Target: DUF2845 domain-containing protein, from Pseudomonadaceae

Target sequence: MKKLIFIIFLLPIYVQASMRCGSGIISEGDTIFEVERKCGSPTSREVMNPIIDPNGRTPVNSVPVENWVYGDNNGMYYFLRFINGKLEKIESRRL

Starting minibinder: HHEHHEEEEARDRAEFAVESALIQLELLIDAVKKAGGPGAKFILRILKFRYKFYAFLLKLLQQ

Predicted structure:
Amino acid sequence: MKKLIFIIFLLPIYVQASMRCGSGIISEGDTIFEVERKCGSPTSREVMNPIIDPNGRTPVNSVPVENWVYGDNNGMYYFLRFINGKLEKIESRRL
Amino acid sequence: HHEHHEEEEARDRAEFAVESALIQLELLIDAVKKAGGPGAKFILRILKFRYKFYAFLLKLLQQ
């Protein structure tokens, strides 16, 4: 009984991936506008727009994708992926 | 089984996860402080204890 209570206190709450930018905080689900406002311009930015075929059709389920890199912060680089204008993934890597 | 690079990547992921948890706890603590109400002191005590625990874990991961 007491060990189970202790374990419950140690279990992580639901955690949405988050990143601190100076005094600001961004999390998965934030828009491109919110991220740029809080964190400023990325160190590197790649934009992949949907490809419109020559016949004027847009690809089904194609949405804009942006890959941003912020860094370094004490050797840590943050890789952000935006899908359809919303932050879907934050990864970090020491380089 | 355990390559040097795989262990470093797992450590980096754990560090990021603990950092994210600390950020979320910080936000929650601030929200509870601003909302107040009955039982806020008790809730804050629990949240601050969890914060200290995750802060300790982060320190271990960064060694």
């Amino acid at each position: 009984m007491k060990k189970l209570i202790f374990i419950i206190f140690l279990l992580p709450i639901y955690v949405q991936a988050s990143m601190r930018c100076g005094s600001g905080i961004i999390s998965e689900g934030d828009t491109i506008f919110e991220v740029e406002r809080k964190c400023g311009s990325p160190t590197s930015r790649e934009v992949m727009n949907p490809i419109i075929d020559p016949n004027g059709r847009t690809p089904v389920n194609s949405v804009p994708v942006e890959n941003w890199v912020y860094g370094d912060n004490n050797g840590m680089y943050y890789f952000l992926r935006f899908i359809n204008g919303k932050l879907e993934k934050i990864e970090s890597r020491r380089l | 089984h355990h390559e040097h690079h795989e262990e470093e990547e797992a450590r980096d992921r754990a560090e990021f996860a603990v950092e994210s948890a600390l950020i979320q706890l910080e936000l929650l603590i601030d929200a509870v402080k601003k909302a107040g109400g009955p039982g806020a002191k008790f809730i804050l005590r629990i949240l601050k204890f969890r914060y200290k625990f995750y802060a300790f874990l982060l320190k271990l991961l960064q060694q």

All structures and binding effects described here are computed, not measured.

## Round 1: I23→L and Y54→A

Swapping I23→L and Y54→A into the starting binder is predicted to favor binding. The start has no reliable docking position, whereas this variant settles with L23, on its first helix, against target S18, M19, R20 and I25. A54, on the second helix, makes no lasting contact. Leucine's shape may suit that patch better, but neither swap is tested alone. This variant becomes the parent, the best design so far and the base for further swaps.

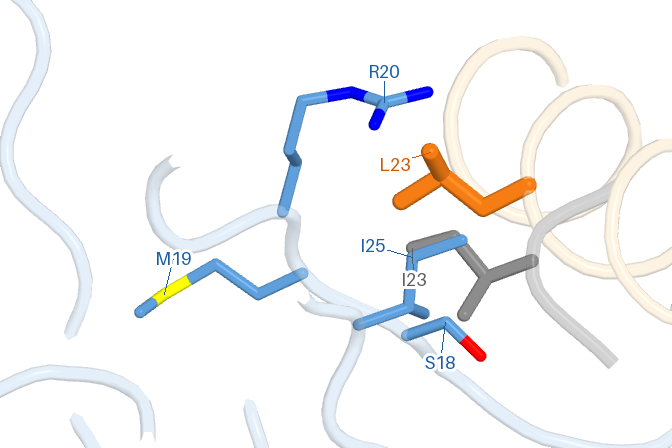
I23→L beside target S18, M19, R20 and I25, with the old side chain gray, the new one orange and target residues blue. Only one of the repeated predictions is pictured each time, with dashes for its possible hydrogen bonds; only those that persist from model to model count as bonds in the text.

## Round 2: F16→Q

Relative to the parent, F16→Q gives a far better predicted binder. On the first helix, F16 rests against target A17, Y78, I90 and S92. Q16 instead hydrogen-bonds to the backbone of target I90 and S92 and lies against E91, suggesting that this strand offers polar groups that an amide can satisfy and a phenyl ring cannot. Binder R13 also gains a salt bridge to target E91 and a hydrogen bond to the S92 backbone, while binder E15 meets target M76. The swap is kept.

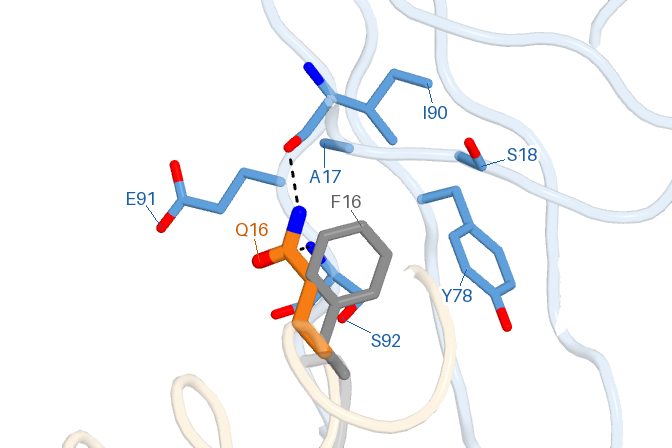
F16→Q with target A17, Y78, I90, E91 and S92.

## Round 3: E19→V and R50→V

Taken together, E19→V and R50→V strongly disfavor modelled binding. In the parent, binder E19 hydrogen-bonds to target Y78, and R50, on the second helix, to the backbone of target loop residues L10 and L11. Valine's side chain can make none of these bonds, which may be why the variant no longer docks reliably. The parent stays.

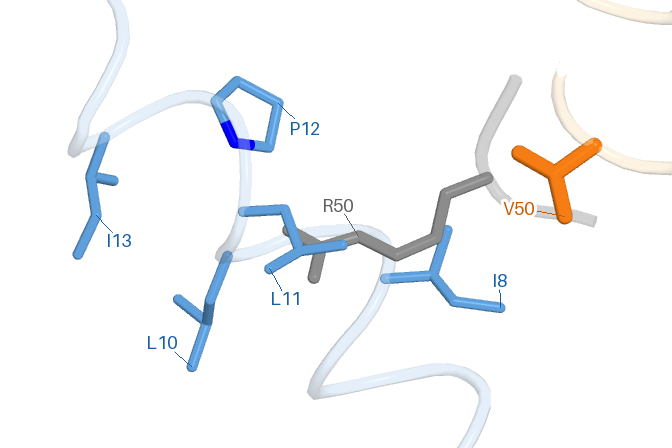
R50→V near target L10, L11 and P12.

## Round 4: L23→Y

Put simply, L23→Y is expected to make the binder stick far less tightly. No dependable placement is found. The tyrosine ring is probably too bulky for the space leucine fills against target S18, M19, R20 and I25, and the swap is dropped.

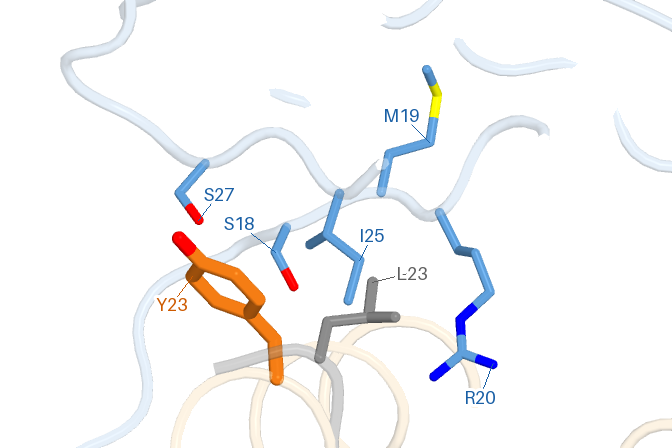
L23→Y among target S18, M19, R20, I25 and S27.

## Round 5: L23→D and R50→H

Placed in the parent, L23→D and R50→H are computed to be very unfavorable to binding. The binder's position becomes uncertain. Aspartate puts a charge where leucine provides nonpolar packing, and histidine may be too short to reach the target loop backbone. Either could be responsible, and neither is kept.

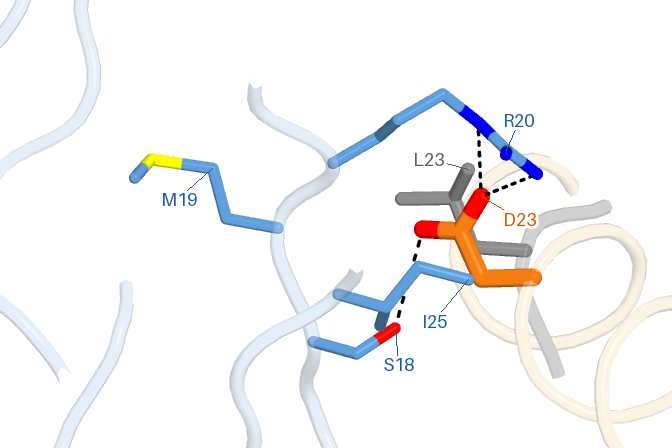
L23→D with target S18, M19, R20 and I25.

## Round 6: R13→E and R50→L

Compared with the parent, R13→E and R50→L make a poorer predicted binder. Neither new residue stays in touch with the target, so their links to target E91, S92 and the L10–P12 loop disappear. Binder E15 also leaves target M76. Repulsion between the new glutamate and target E91 plausibly contributes. The parent is unchanged.

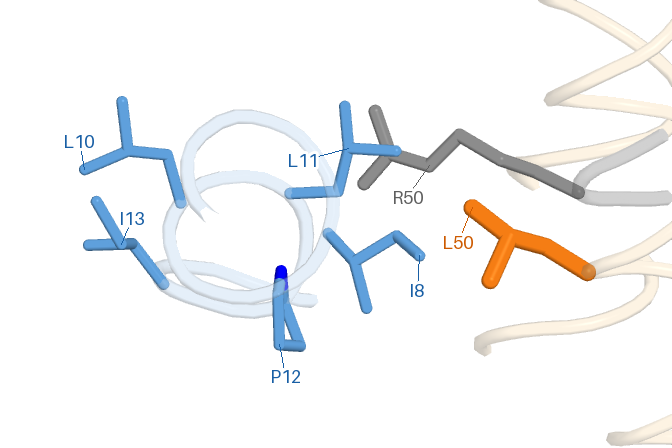
R50→L beside target L10, L11, P12 and I13.

## Round 7: L23→N and R50→Q

As a pair, L23→N and R50→Q weigh heavily against predicted binding. The variant has no convincing bound arrangement. Asparagine is near leucine's size but polar, so it may pack poorly on target M19 and I25, though losing the binder arginine's bonds to the loop could also matter. Both swaps are discarded.

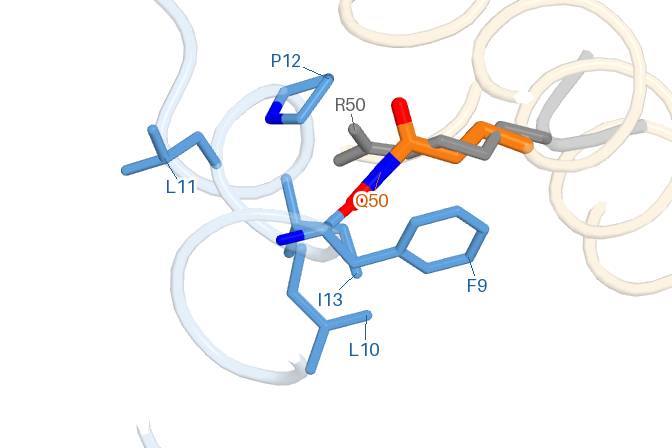
R50→Q alongside target F9 through I13.

## Round 8: E9→Y and R50→K

In short, E9→Y and R50→K are predicted to make the binder hold on more tightly. Binder E9 has no steady partner, but Y9 lies against target R93, a common pairing of aromatic ring and arginine. Nearby, binder D12 gains a salt bridge to target R93 and a hydrogen bond to the R94 backbone. K50 trades arginine's contacts for a bond to the target F9 backbone and packing on I13. Both swaps enter the parent, their separate contributions unresolved.

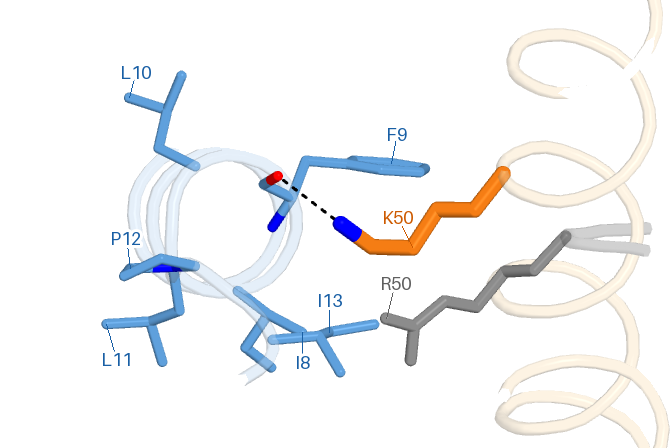
R50→K alongside target I8 through I13.

## Round 9: R13→E and E15→R

In the new parent, R13→E and E15→R seem highly unfavorable to computed binding. Binder position 13 again loses target E91 and S92. R15 stays on target M76 and hydrogen-bonds to S92, but gives up glutamate's salt bridge to R94. Binder Y9, D12 and Q16 lose contacts too. Both swaps reverse a charge that complements the target strand, a likely reason for the drop. Neither is carried forward.

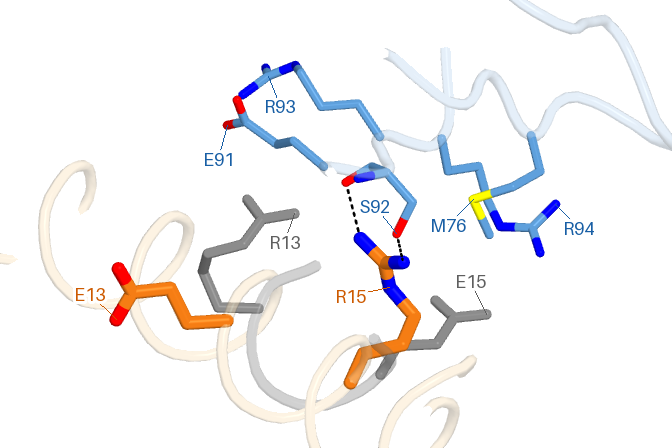
R13→E and E15→R with target M76 and E91 through R94.

## Round 10: Q16→F and Q62→A

Against the parent, Q16→F and Q62→A yield a much poorer binder in the prediction. It docks differently, with F16 against target N67, F79, L80, R81 and E91, and glutamine's bonds to I90 and S92 gone. Binder Q62 only grazes target R94 and A62 has no stable contact, making position 16 the likelier cause. The parent stands.

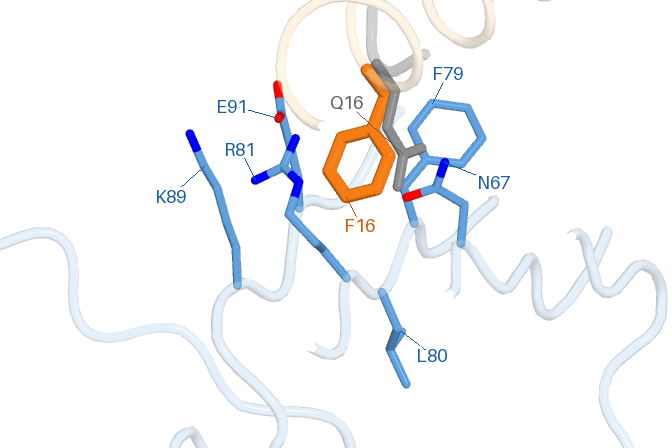
Q16→F near target N67, F79, L80, R81 and E91, with the old binder laid onto the new pose.

## Round 11: R13→N and L23→F

Combined, R13→N and L23→F are modelled as sharply disfavoring binding. No trustworthy complex emerges. Asparagine cannot form the salt bridge to target E91, and phenylalanine may crowd the S18–R20 strand, as suspected for tyrosine. The pair is dropped.

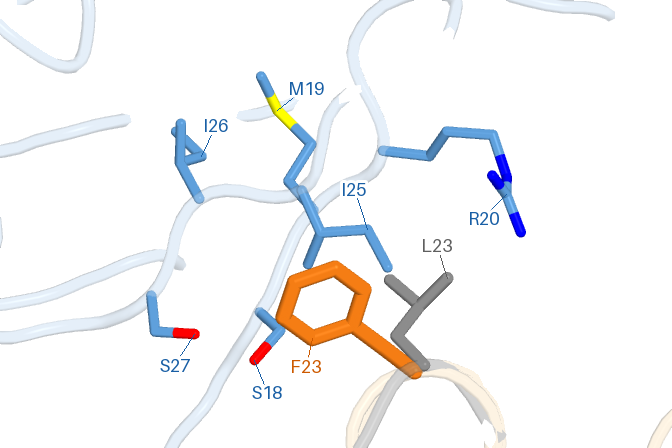
L23→F near target S18, M19, R20 and I25, with the variant laid onto the parent's pose.

## Round 12: L27→M and K50→R

With L27→M and K50→R, the binder is expected to stick about as well as before. Methionine takes over leucine's contact with target I25. Arginine keeps lysine's contact with target I13 but not its bond to F9, while binder Q24 gains a hydrogen bond to the backbone of target Q16. Both swaps preserve side-chain character, which may explain the tolerance. The parent retains L27 and K50.

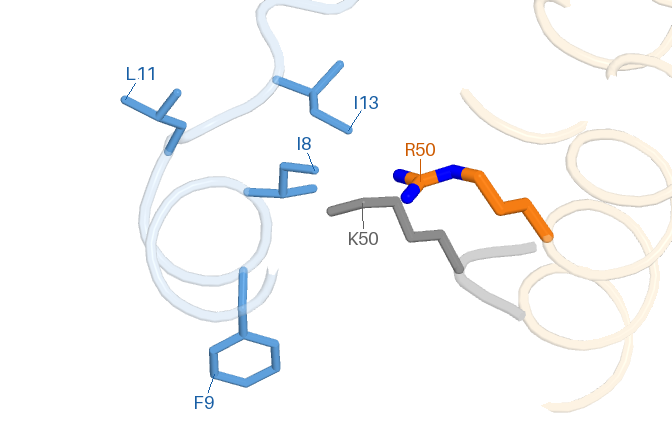
K50→R with target I8, F9, L11 and I13.

## Round 13: A21→R

A21→R, placed in the parent, is predicted to be very unfavorable to binding. Alanine, on the first helix, only brushes target V15, yet with arginine the binder has no settled placement. That slight contact does not explain the loss, though there may be little room for a long, charged side chain beside this nonpolar loop residue. A21 stays.

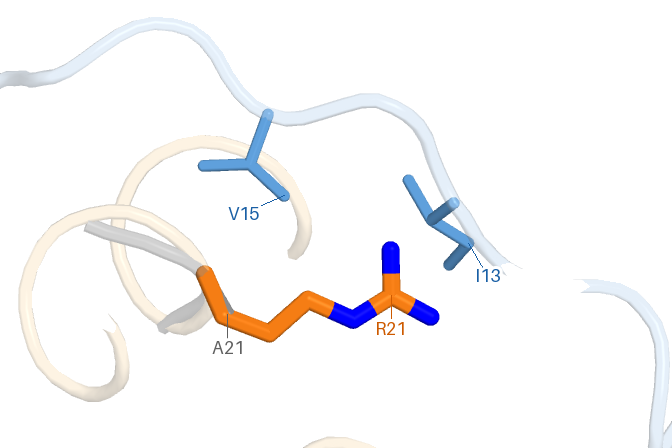
A21→R near target I13 and V15, with the variant overlaid on the parent's pose.

## Round 14: L23→D

Relative to the parent, L23→D makes a far poorer predicted binder. This time the variant docks, and aspartate even forms a hydrogen bond to target S18 and a salt bridge to R20. However, it no longer touches M19, and target R93 loses its packing with binder Y9 and its salt bridge with D12. The new polar contacts probably cannot repay the lost packing and the cost of stripping water from a charge. Leucine remains.

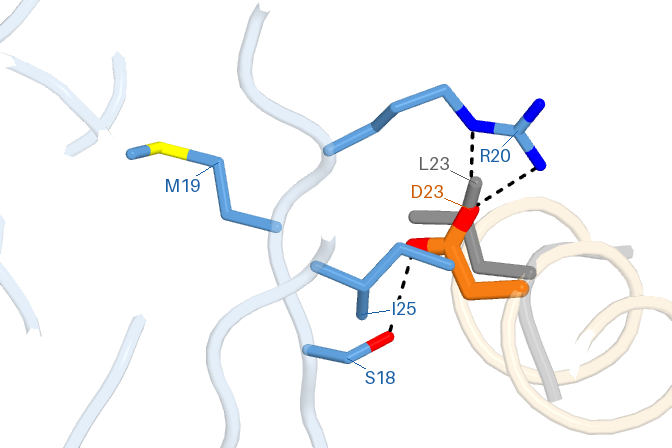
L23→D against target S18, M19, R20 and I25.

## Round 15: Y9→E and D12→Y

Taken jointly, Y9→E and D12→Y strongly disfavor computed binding. The docking becomes unreliable. Both original binder residues engage target R93, Y9 by packing and D12 also by charge, and a tyrosine at position 12 apparently cannot stand in for them. The parent is retained.

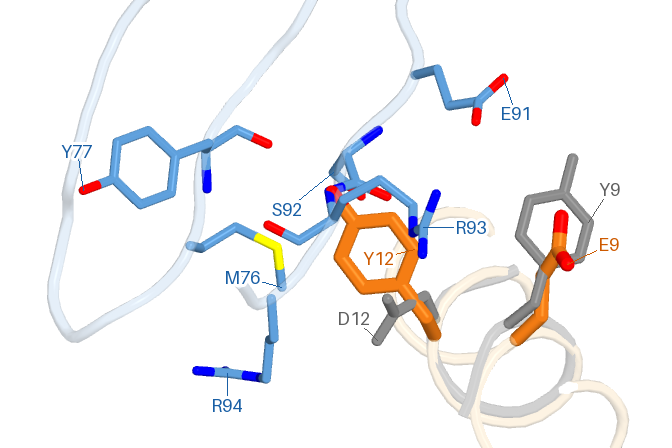
Y9→E and D12→Y near target E91 through R94, with the variant placed on the parent's pose.

## Round 16: F42→V

Put simply, F42→V leaves the binder's predicted grip about the same. F42, on the second helix, touches target I5, while the smaller valine has no regular partner. That contact therefore seems dispensable. The parent keeps F42.

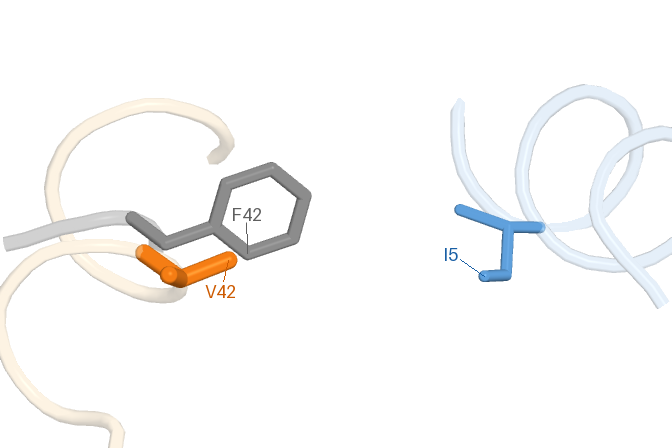
F42→V beside target I5.

## Round 17: Q16→F

Placed alone in the parent, Q16→F is modelled as highly unfavorable to binding. The ring returns to target A17, Y78, I90 and S92, the backbone hydrogen bonds vanish and the binder shifts. Binder D12 loses its bond to target R94, and binder R13 its salt bridge to E91. This mirrors round 2 and suggests that glutamine aligns its neighbors with the target strand. Q16 is retained.

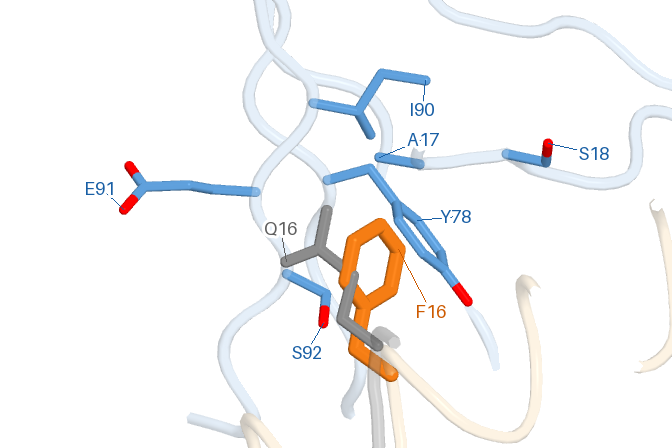
Q16→F with target A17, Y78, I90, E91 and S92.

## The resulting design

The best design is the parent from round 8. It carries E9→Y, F16→Q, I23→L, R50→K and Y54→A, and is predicted to bind far better than the start, with a confidently modelled interface.

Final sequence: HHEHHEEEYARDRAEQAVESALLQLELLIDAVKKAGGPGAKFILRILKFKYKFAAFLLKLLQQ

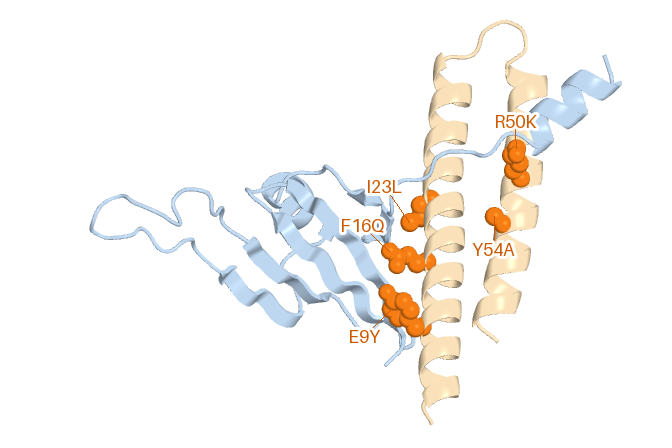
The whole final complex, with the target pale blue, the binder pale orange and side chains that differ from the start as orange spheres.

## What the target wants

The predictions favor an interface carried by the binder's first helix, most clearly at two positions. Position 16 does best with glutamine, which bonds to the backbone of target I90 and S92. Position 23 does best with leucine, a medium-sized nonpolar side chain against target S18–R20 and I25.

Paired swaps give less direct support for complementary charges along the target strand: binder D12, R13 and E15 opposite target R93, E91 and R94, respectively. The same caution applies to binder Y9 on target R93 and binder E19 on target Y78. On the second helix, lysine or arginine serves at position 50, and position 42 tolerates a smaller residue.

The predictions argue against phenylalanine at binder position 16, aromatic or polar residues at 23, arginine at 21, and reversed charges at 13 and 15.